Side-chain swaps in a nanobody against a RidA family protein

The target was a RidA family protein from Alphaproteobacteria: MTKLAFGKSHVPLSPAVRAGDFVFVSGQVPTDAKGSVVAGGIEEQTRQVLDNIKSALALAGCDLADVVKTTVILADARDFGPFNKVYATYFPQDPPARTTLEARLMIDIKIEIEAIAFKPQ

The starting nanobody, numbered sequentially along its chain, was: QVQLVESGGGLVQAGGSLRLSCTASGRTVTLSAAAWFRQAPGKEREFLATVQWDDGRTYYMDSVKGRFTISRDKGKNTVYLQMDSLKPEDTAVYYCTAYGESYYNLFYWGQGTQVTVSS

Folding the sequences together gives this model.
């Protein structure tokens, strides 16, 4: 099995890693192109995180339709409903398997999402 | 602030070639990867190819493999897309994107350059 890392970070992680037919995307946070956390609440931050997931998948030649698993970390479990509403628009058919949990995140944000994609070469 | 500027688009006959360039300018940032996308009218943006900045490893979508070549010049902060054997269906706006080395995810996008392939 060949392991291929895509992109590079200042901390010890790869933005995306392909291992065989699977692509693993590191947790994405709701930062914009300036590197700033986007303003607004959970809906705005969910959109930015899912857009960043899409960009990270593209580093390894995948898109959202290839995602088979997500892990969603919410800072506040009360955001589940509004989060879900936005999330559903990114996965309208056959959504991936999912874990959703509440936890204190490493920076002042409402949401972080990691993804696993399956795309045979 | 970093800006990506694409160039090299234009009108070309089917079977012809074009070379697109995308240069990162503005304050210095260390890039870690770059990619090319395209968007035809009425269609979603399509990933084409990516290149890793440090080692030059590349990955291509099947639709362009063998016809398009992505490369980069680290000294010029530039990524290229050599497009050969062009077909009318390659007509689209071509966008470059780049990933900056950061503590968090940091993606840059260019404004796009038009490529039109006539039959």
């Amino acid at each position: 099995m060949t392991k291929l890392a895509f992109g590079k970070s200042h901390v010890p992680l790869s933005p995306a890693v392909r291992a065989g037919d699977f692509v693993f995307v590191s947790g994405q946070v709701p930062t914009d192109a300036k590197g700033s956390v986007v303003a607004g609440g959970i809906e705005e931050q969910t959109r930015q995180v899912l857009d960043n997931i899409k960009s990270a998948l593209a580093l390894a030649g995948c898109d959202l339709a290839d995602v088979v698993k997500t892990t969603v970390i919410l800072a506040d479990a009360r955001d589940f409903g509004p989060f879900n509403k936005v999330y559903a628009t990114y996965f309208p058919q056959d959504p991936p398997a999912r874990t959703t949990l509440e936890a204190r995140l490493m920076i002042d944000i409402k949401i972080e999402i990691e993804a696993i994609a399956f795309k045979p070469q | 602030q970093v800006q990506l500027v694409e160039s090299g688009g234009g009108l070309v006959q089917a079977g012809g070639s074009l070379r697109l360039s995308c240069t990162a300018s503005g304050r210095t940032v260390t890039l870690s990867a770059a990619a090319w996308f395209r968007q035809a009218p009425g269609k979603e943006r399509e990933f084409l190819a990516t290149v890793q900045w440090d080692d030059g490893r590349t990955y291509y979508m099947d639709s362009v493999k063998g016809r398009f070549t992505i490369s980069r010049d680290k000294g010029k902060n530039t990524v290229y897309l050599q497009m050969d054997s062009l077909k009318p269906e390659d007509t689209a706006v071509y966008y470059c994107t780049a990933y900056g080395e950061s503590y968090y995810n940091l993606f840059y996008w260019g404004q796009g350059t038009q490529v039109t392939v006539s039959s």

Every structure and binding outcome here was a computed prediction, untested by experiment.

The first mutant combined E101P, Y104P and F107R in the binder's CDR3. E101 had touched target K8 and H10, Y104 had rested on V29 and I107, and F107 on the helical S55 and A56. With these swaps, the binder was predicted to grip worse than the starting design, which remained the reference. No reliable pose emerged, though two prolines might have strained the loop.

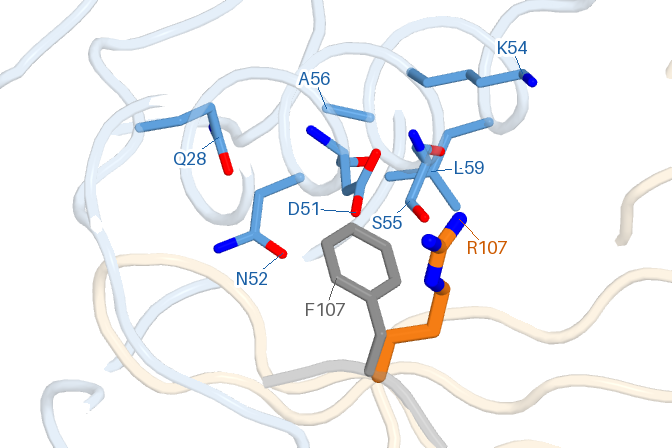
F107R is overlaid on the starting pose near target S55 and A56, with the old side chain gray, the new orange and the target blue. In every panel, a dashed line is a polar contact in that particular model; the discussion ignores those that don't recur across predictions.

A33R replaced a CDR1 alanine that grazed target G7 and L59. The swap weakened predicted binding. The mutant could not be placed with confidence, but arginine was plausibly too bulky for the spot.

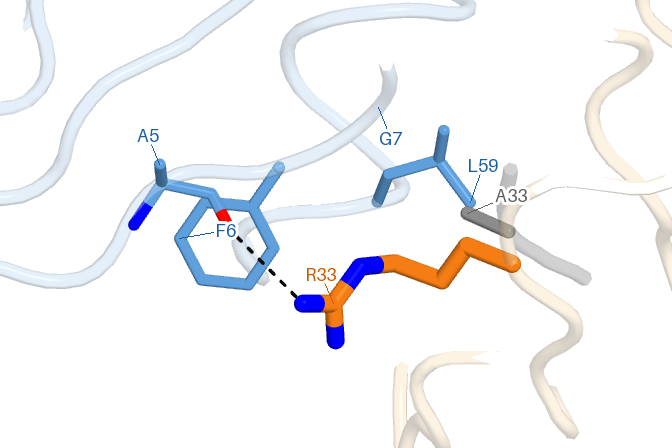
A33R is shown near target F6, G7 and L59.

Next came T50S, Y99F and S102D. Binder T50 had brushed target L59, Y99 had leaned on P15 and L59, and the S102 backbone had hydrogen-bonded to S9 and H10. Of reference and mutant, the better modelled binder was the reference. Without a trustworthy pose, the cause stayed open.

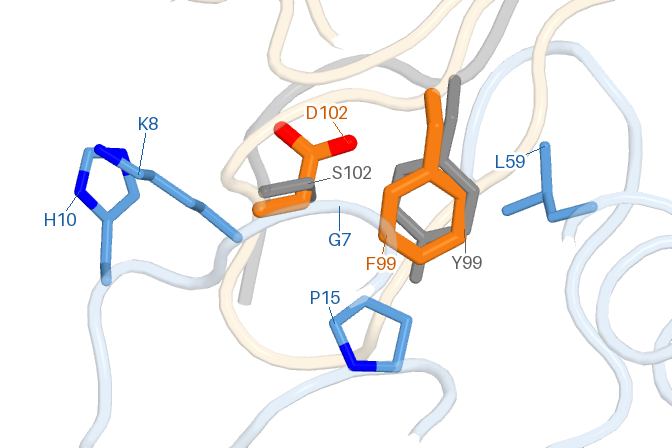
Y99F and S102D are shown with target H10, P15 and L59.

S32N, T50N and Y59R changed that threonine again, along with a serine hydrogen-bonded to the target's K8 backbone and a tyrosine lying against its A60, G61 and Q121. Predicted affinity decreased. The complex was too uncertain to reveal why.

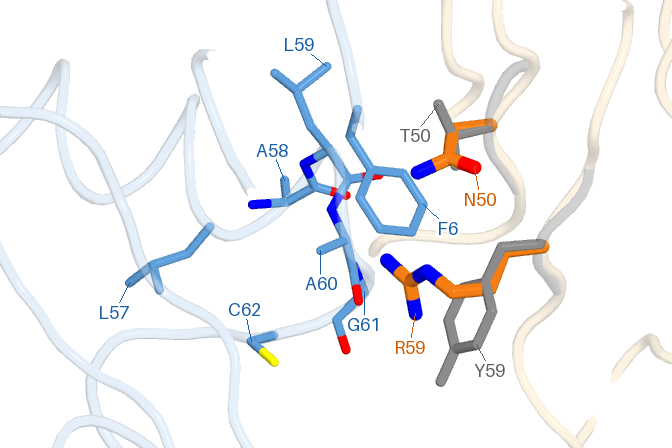
Y59R and T50N are overlaid on the starting pose near target L59, A60 and G61.

S32G was paired with N105P. Binder S32 had contacted target G7 and K8, while N105 had hydrogen-bonded to V29 and T31. The modelled interface was plausibly less stable. No pose was dependable, although proline's inability to donate hydrogen bonds could have mattered.

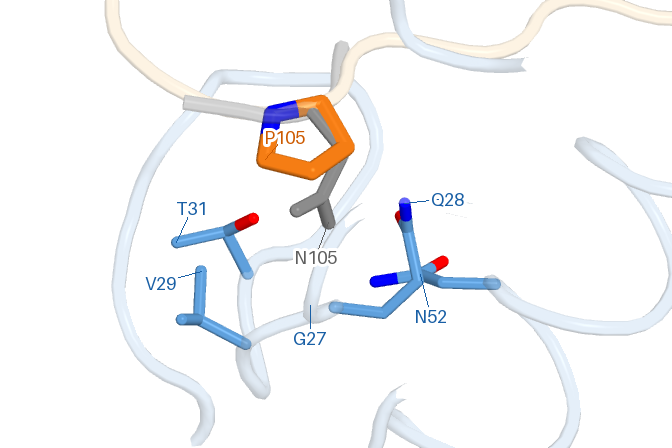
N105P is shown with target Q28, V29 and T31.

S102N altered the serine whose backbone bonded to target S9 and H10. With it, the binder was expected to grip about as well, and the reference was kept. The pose was uncertain, but a position working through its backbone might tolerate such a change.

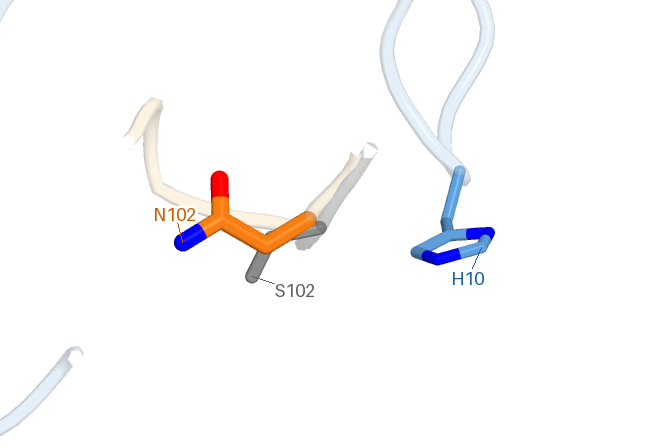
S102N is shown beside target H10.

Q52N shortened a CDR2 glutamine that lay against target F6 and bonded to the G7 backbone. It greatly strengthened predicted binding, and this mutant became the reference. The asparagine hydrogen-bonded to the backbones of both target A5 and G7. Binder T50 gained a bond to the target's L59 backbone, and binder R57 and Y59 settled against target L4. The shorter amide probably let CDR2 sit closer to this strand.

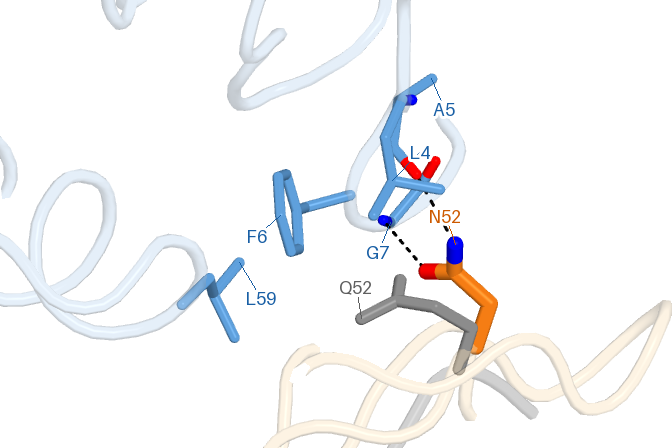
Q52N is shown with target A5, F6 and G7.

N52D, R57Q and F107Y changed that new asparagine, the arginine on target L4, and the phenylalanine on target N52, S55 and A56. The reference was by far the better predicted binder of the two. No credible pose was found. Aspartate's side chain cannot donate hydrogen bonds as asparagine's does, a possible cause that was not tested alone.

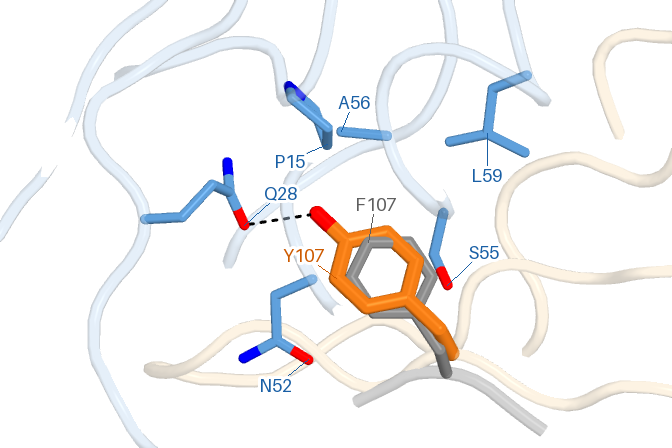
F107Y is shown with target N52, S55 and A56.

Y99Q, S102G and Y104F followed in CDR3. Y99 had covered target P15 and L59, S102 had bonded to S9 and H10, and Y104 had met V29 and I107. Computed affinity increased, and all three were carried forward. Q99 kept the tyrosine's partners and added a hydrogen bond to the target's K8 backbone, G102 preserved the backbone bonds, and F104 also reached target T31. These gains may have outweighed hydrogen bonds lost by binder E101 and N105.

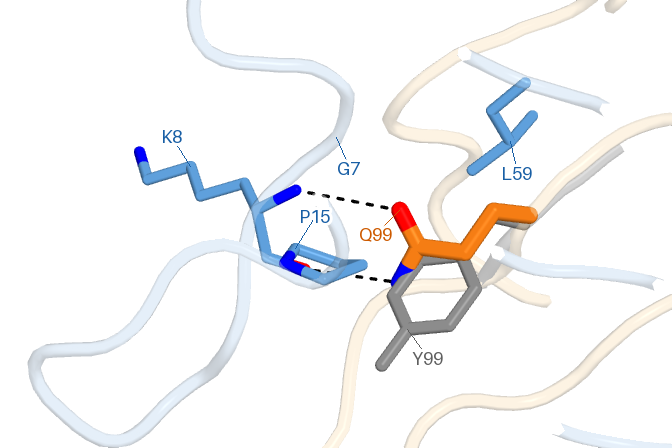
Y99Q is shown with target K8, P15 and L59.

W53F and G100A changed two binder residues with no persistent target contact. The modelled interface was plausibly more stable, and both swaps joined the reference. Neither new residue engaged the target steadily. Binder Y108 gained a hydrogen bond to the backbone of target A33, but the contacts offered no direct explanation.

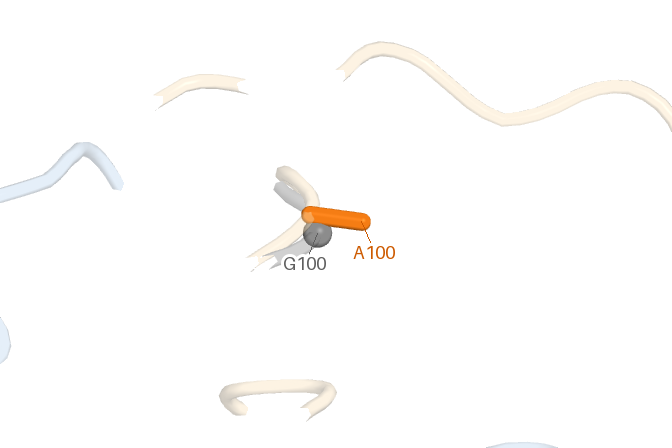
G100A is shown with no target residue near enough to draw.

A33F and G102L enlarged the alanine that skimmed target F6, G7 and L59 and the glycine bonded to S9 and H10. With them, the binder was predicted to grip far worse. It had no reliable pose, but crowding at binder position 33 would fit the earlier arginine result too.

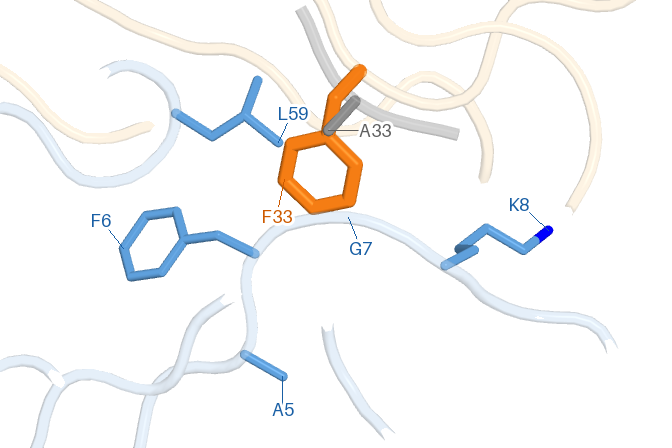
A33F is shown with target F6, G7 and L59.

Y59T and F107S replaced two binder aromatics. Y59 by now lay against target L4, F6, R18 and Q121, hydrogen-bonding to the latter two, while F107 covered target N52, S55 and A56. The pair sharply weakened predicted binding. Both small side chains made only glancing contact, and binder Y60 lost its backbone bond to target Q121. Neither seemed able to fill the space a ring had occupied.

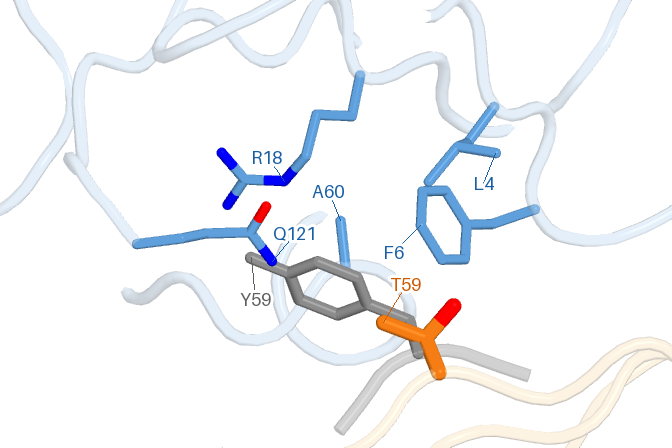
Y59T is shown with target L4, F6, R18 and Q121.

D54N and Y59R changed the same tyrosine and an aspartate salt-bridged to target K8. Between mutant and reference, the prediction strongly favored the reference. N54 hardly reached the lysine, and R59 put a positive charge beside target R18. Lost attraction and added repulsion could both have contributed.

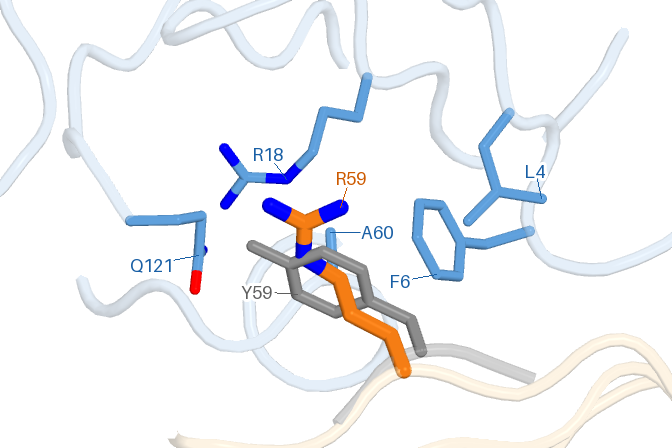
Y59R is shown with target R18 and Q121.

S32G and F107Y were then combined. The serine had touched target G7 and bonded to the K8 backbone, and the phenylalanine had sat on the target helix at N52, S55 and A56. Predicted affinity rose, making this the reference. G32 kept only faint contact, whereas Y107 held the helix and added a hydrogen bond to target Q28. The hydroxyl was an appealing explanation, though it was not isolated. Both swaps had appeared in poorer mutants, so their companions or background apparently mattered.

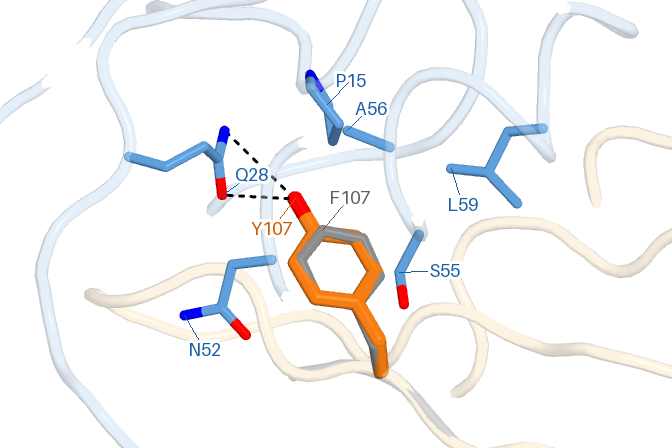
F107Y is shown with target Q28, N52, S55 and A56.

T58G and Y107D replaced a threonine that brushed target L4 and the new tyrosine spanning Q28 and the helix. The modelled interface was plausibly far less stable. Neither new residue held a lasting contact, and binder G102 lost its bonds to target S9 and H10. Removing the ring may have unsettled CDR3 more widely.

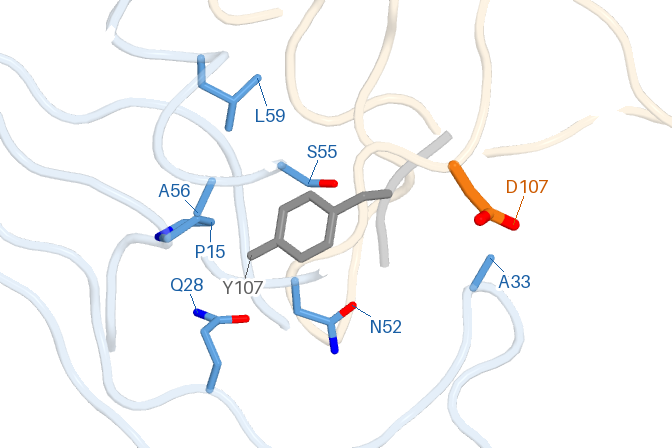
Y107D is shown with target Q28, N52 and S55.

Y59T returned alongside Y103M. Binder Y59 had bridged target L4, F6, R18 and Q121, and Y103 had rested on target V11. With these swaps, the binder was expected to grip far worse. Both replacements merely grazed the target, and binder R57 slipped off target L4. The result again suggested that threonine was too small for position 59, although Y103M could have shared the blame.

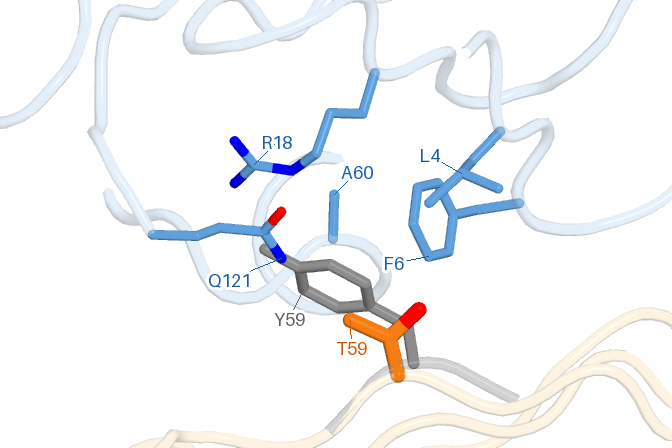
Y59T is shown near target L4, F6 and Q121.

Q99G, N105H and Y107Q came together. Q99 had contacted target G7, K8, P15 and L59, N105 had touched P15, and Y107 had held Q28 and the helix. The swaps greatly weakened computed binding. H105 reached target A56 and L59 as well as P15, but G99 only skimmed L59 and Q107 retained just S55. The histidine's gains apparently could not cover those losses.

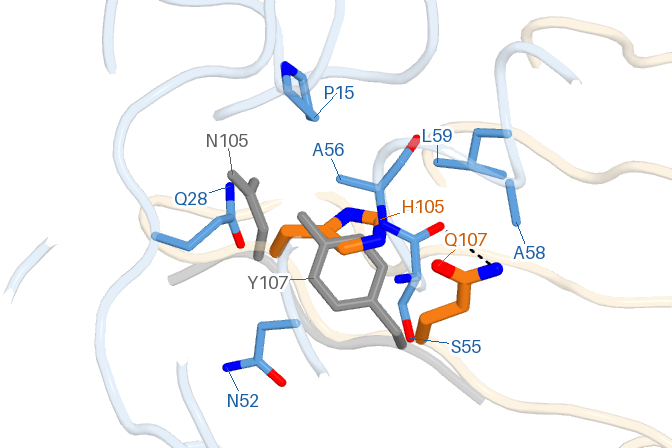
Y107Q and N105H are shown with target P15, S55, A56 and L59.

T50S and Y59R changed the threonine nestled against target F6 and L59 and the tyrosine bonded to R18 and Q121. Of the two designs, the reference was much the better predicted binder. S50 kept the hydrogen bond to the target's L59 backbone but lost the packing, presumably for want of a methyl group. R59 again sat near target R18, consistent with charge repulsion.

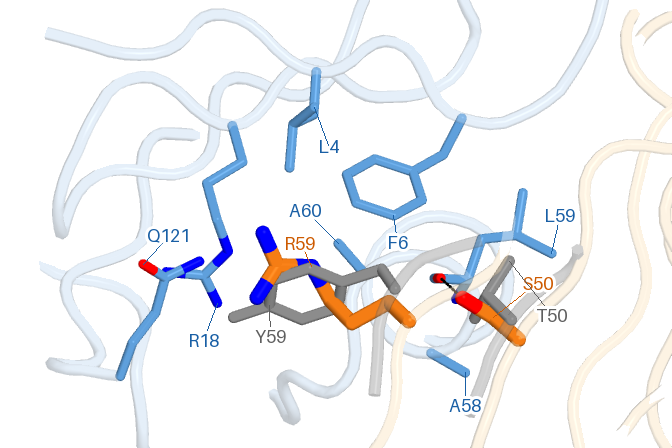
Y59R and T50S are shown with target F6, R18 and L59.

G102S restored serine where the glycine backbone bonded to target S9 and H10. Predicted affinity was about maintained, and the reference kept its glycine. Both bonds survived, while binder N105 traded target P15 for Q28, V29 and T31. The backbone seemed to do the work at position 102.

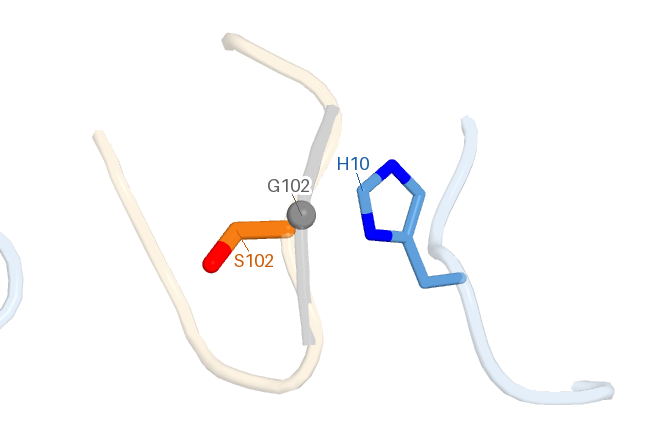
G102S is shown beside target H10.

The best design carried S32G, Q52N, W53F, Y99Q, G100A, S102G, Y104F and F107Y. It had a confidently modelled interface and was predicted to bind far better than the start.

Its sequence was: QVQLVESGGGLVQAGGSLRLSCTASGRTVTLGAAAWFRQAPGKEREFLATVNFDDGRTYYMDSVKGRFTISRDKGKNTVYLQMDSLKPEDTAVYYCTAQAEGYFNLYYWGQGTQVTVSS

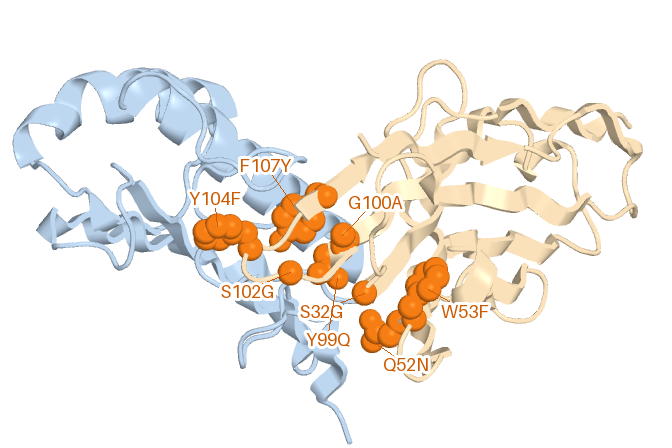
The final complex is shown with the target pale blue, the binder pale orange and the changed side chains as orange spheres.

The predictions favored a binder that met this target's exposed backbone with amides and its side chains with aromatic rings. The clearest preference was asparagine at binder position 52, bonding to target A5 and G7. Evidence from combined swaps supported tyrosine at 59 against target L4, F6, R18 and Q121, tyrosine at 107 between target Q28 and the helix, and glutamine at 99 reaching the target's K8 backbone. Around these, binder T50 fitted against target F6 and L59, D54 paired with target K8, and rings at 103 and 104 covered target V11, V29 and I107. Glycine and serine served about equally at 102.

The predictions argued against bulk at binder position 33. With less certainty, since these swaps never came alone, they also disfavored aspartate at 52, threonine at 59 or a positive charge there beside target R18, and any of the non-aromatic side chains tried at 107.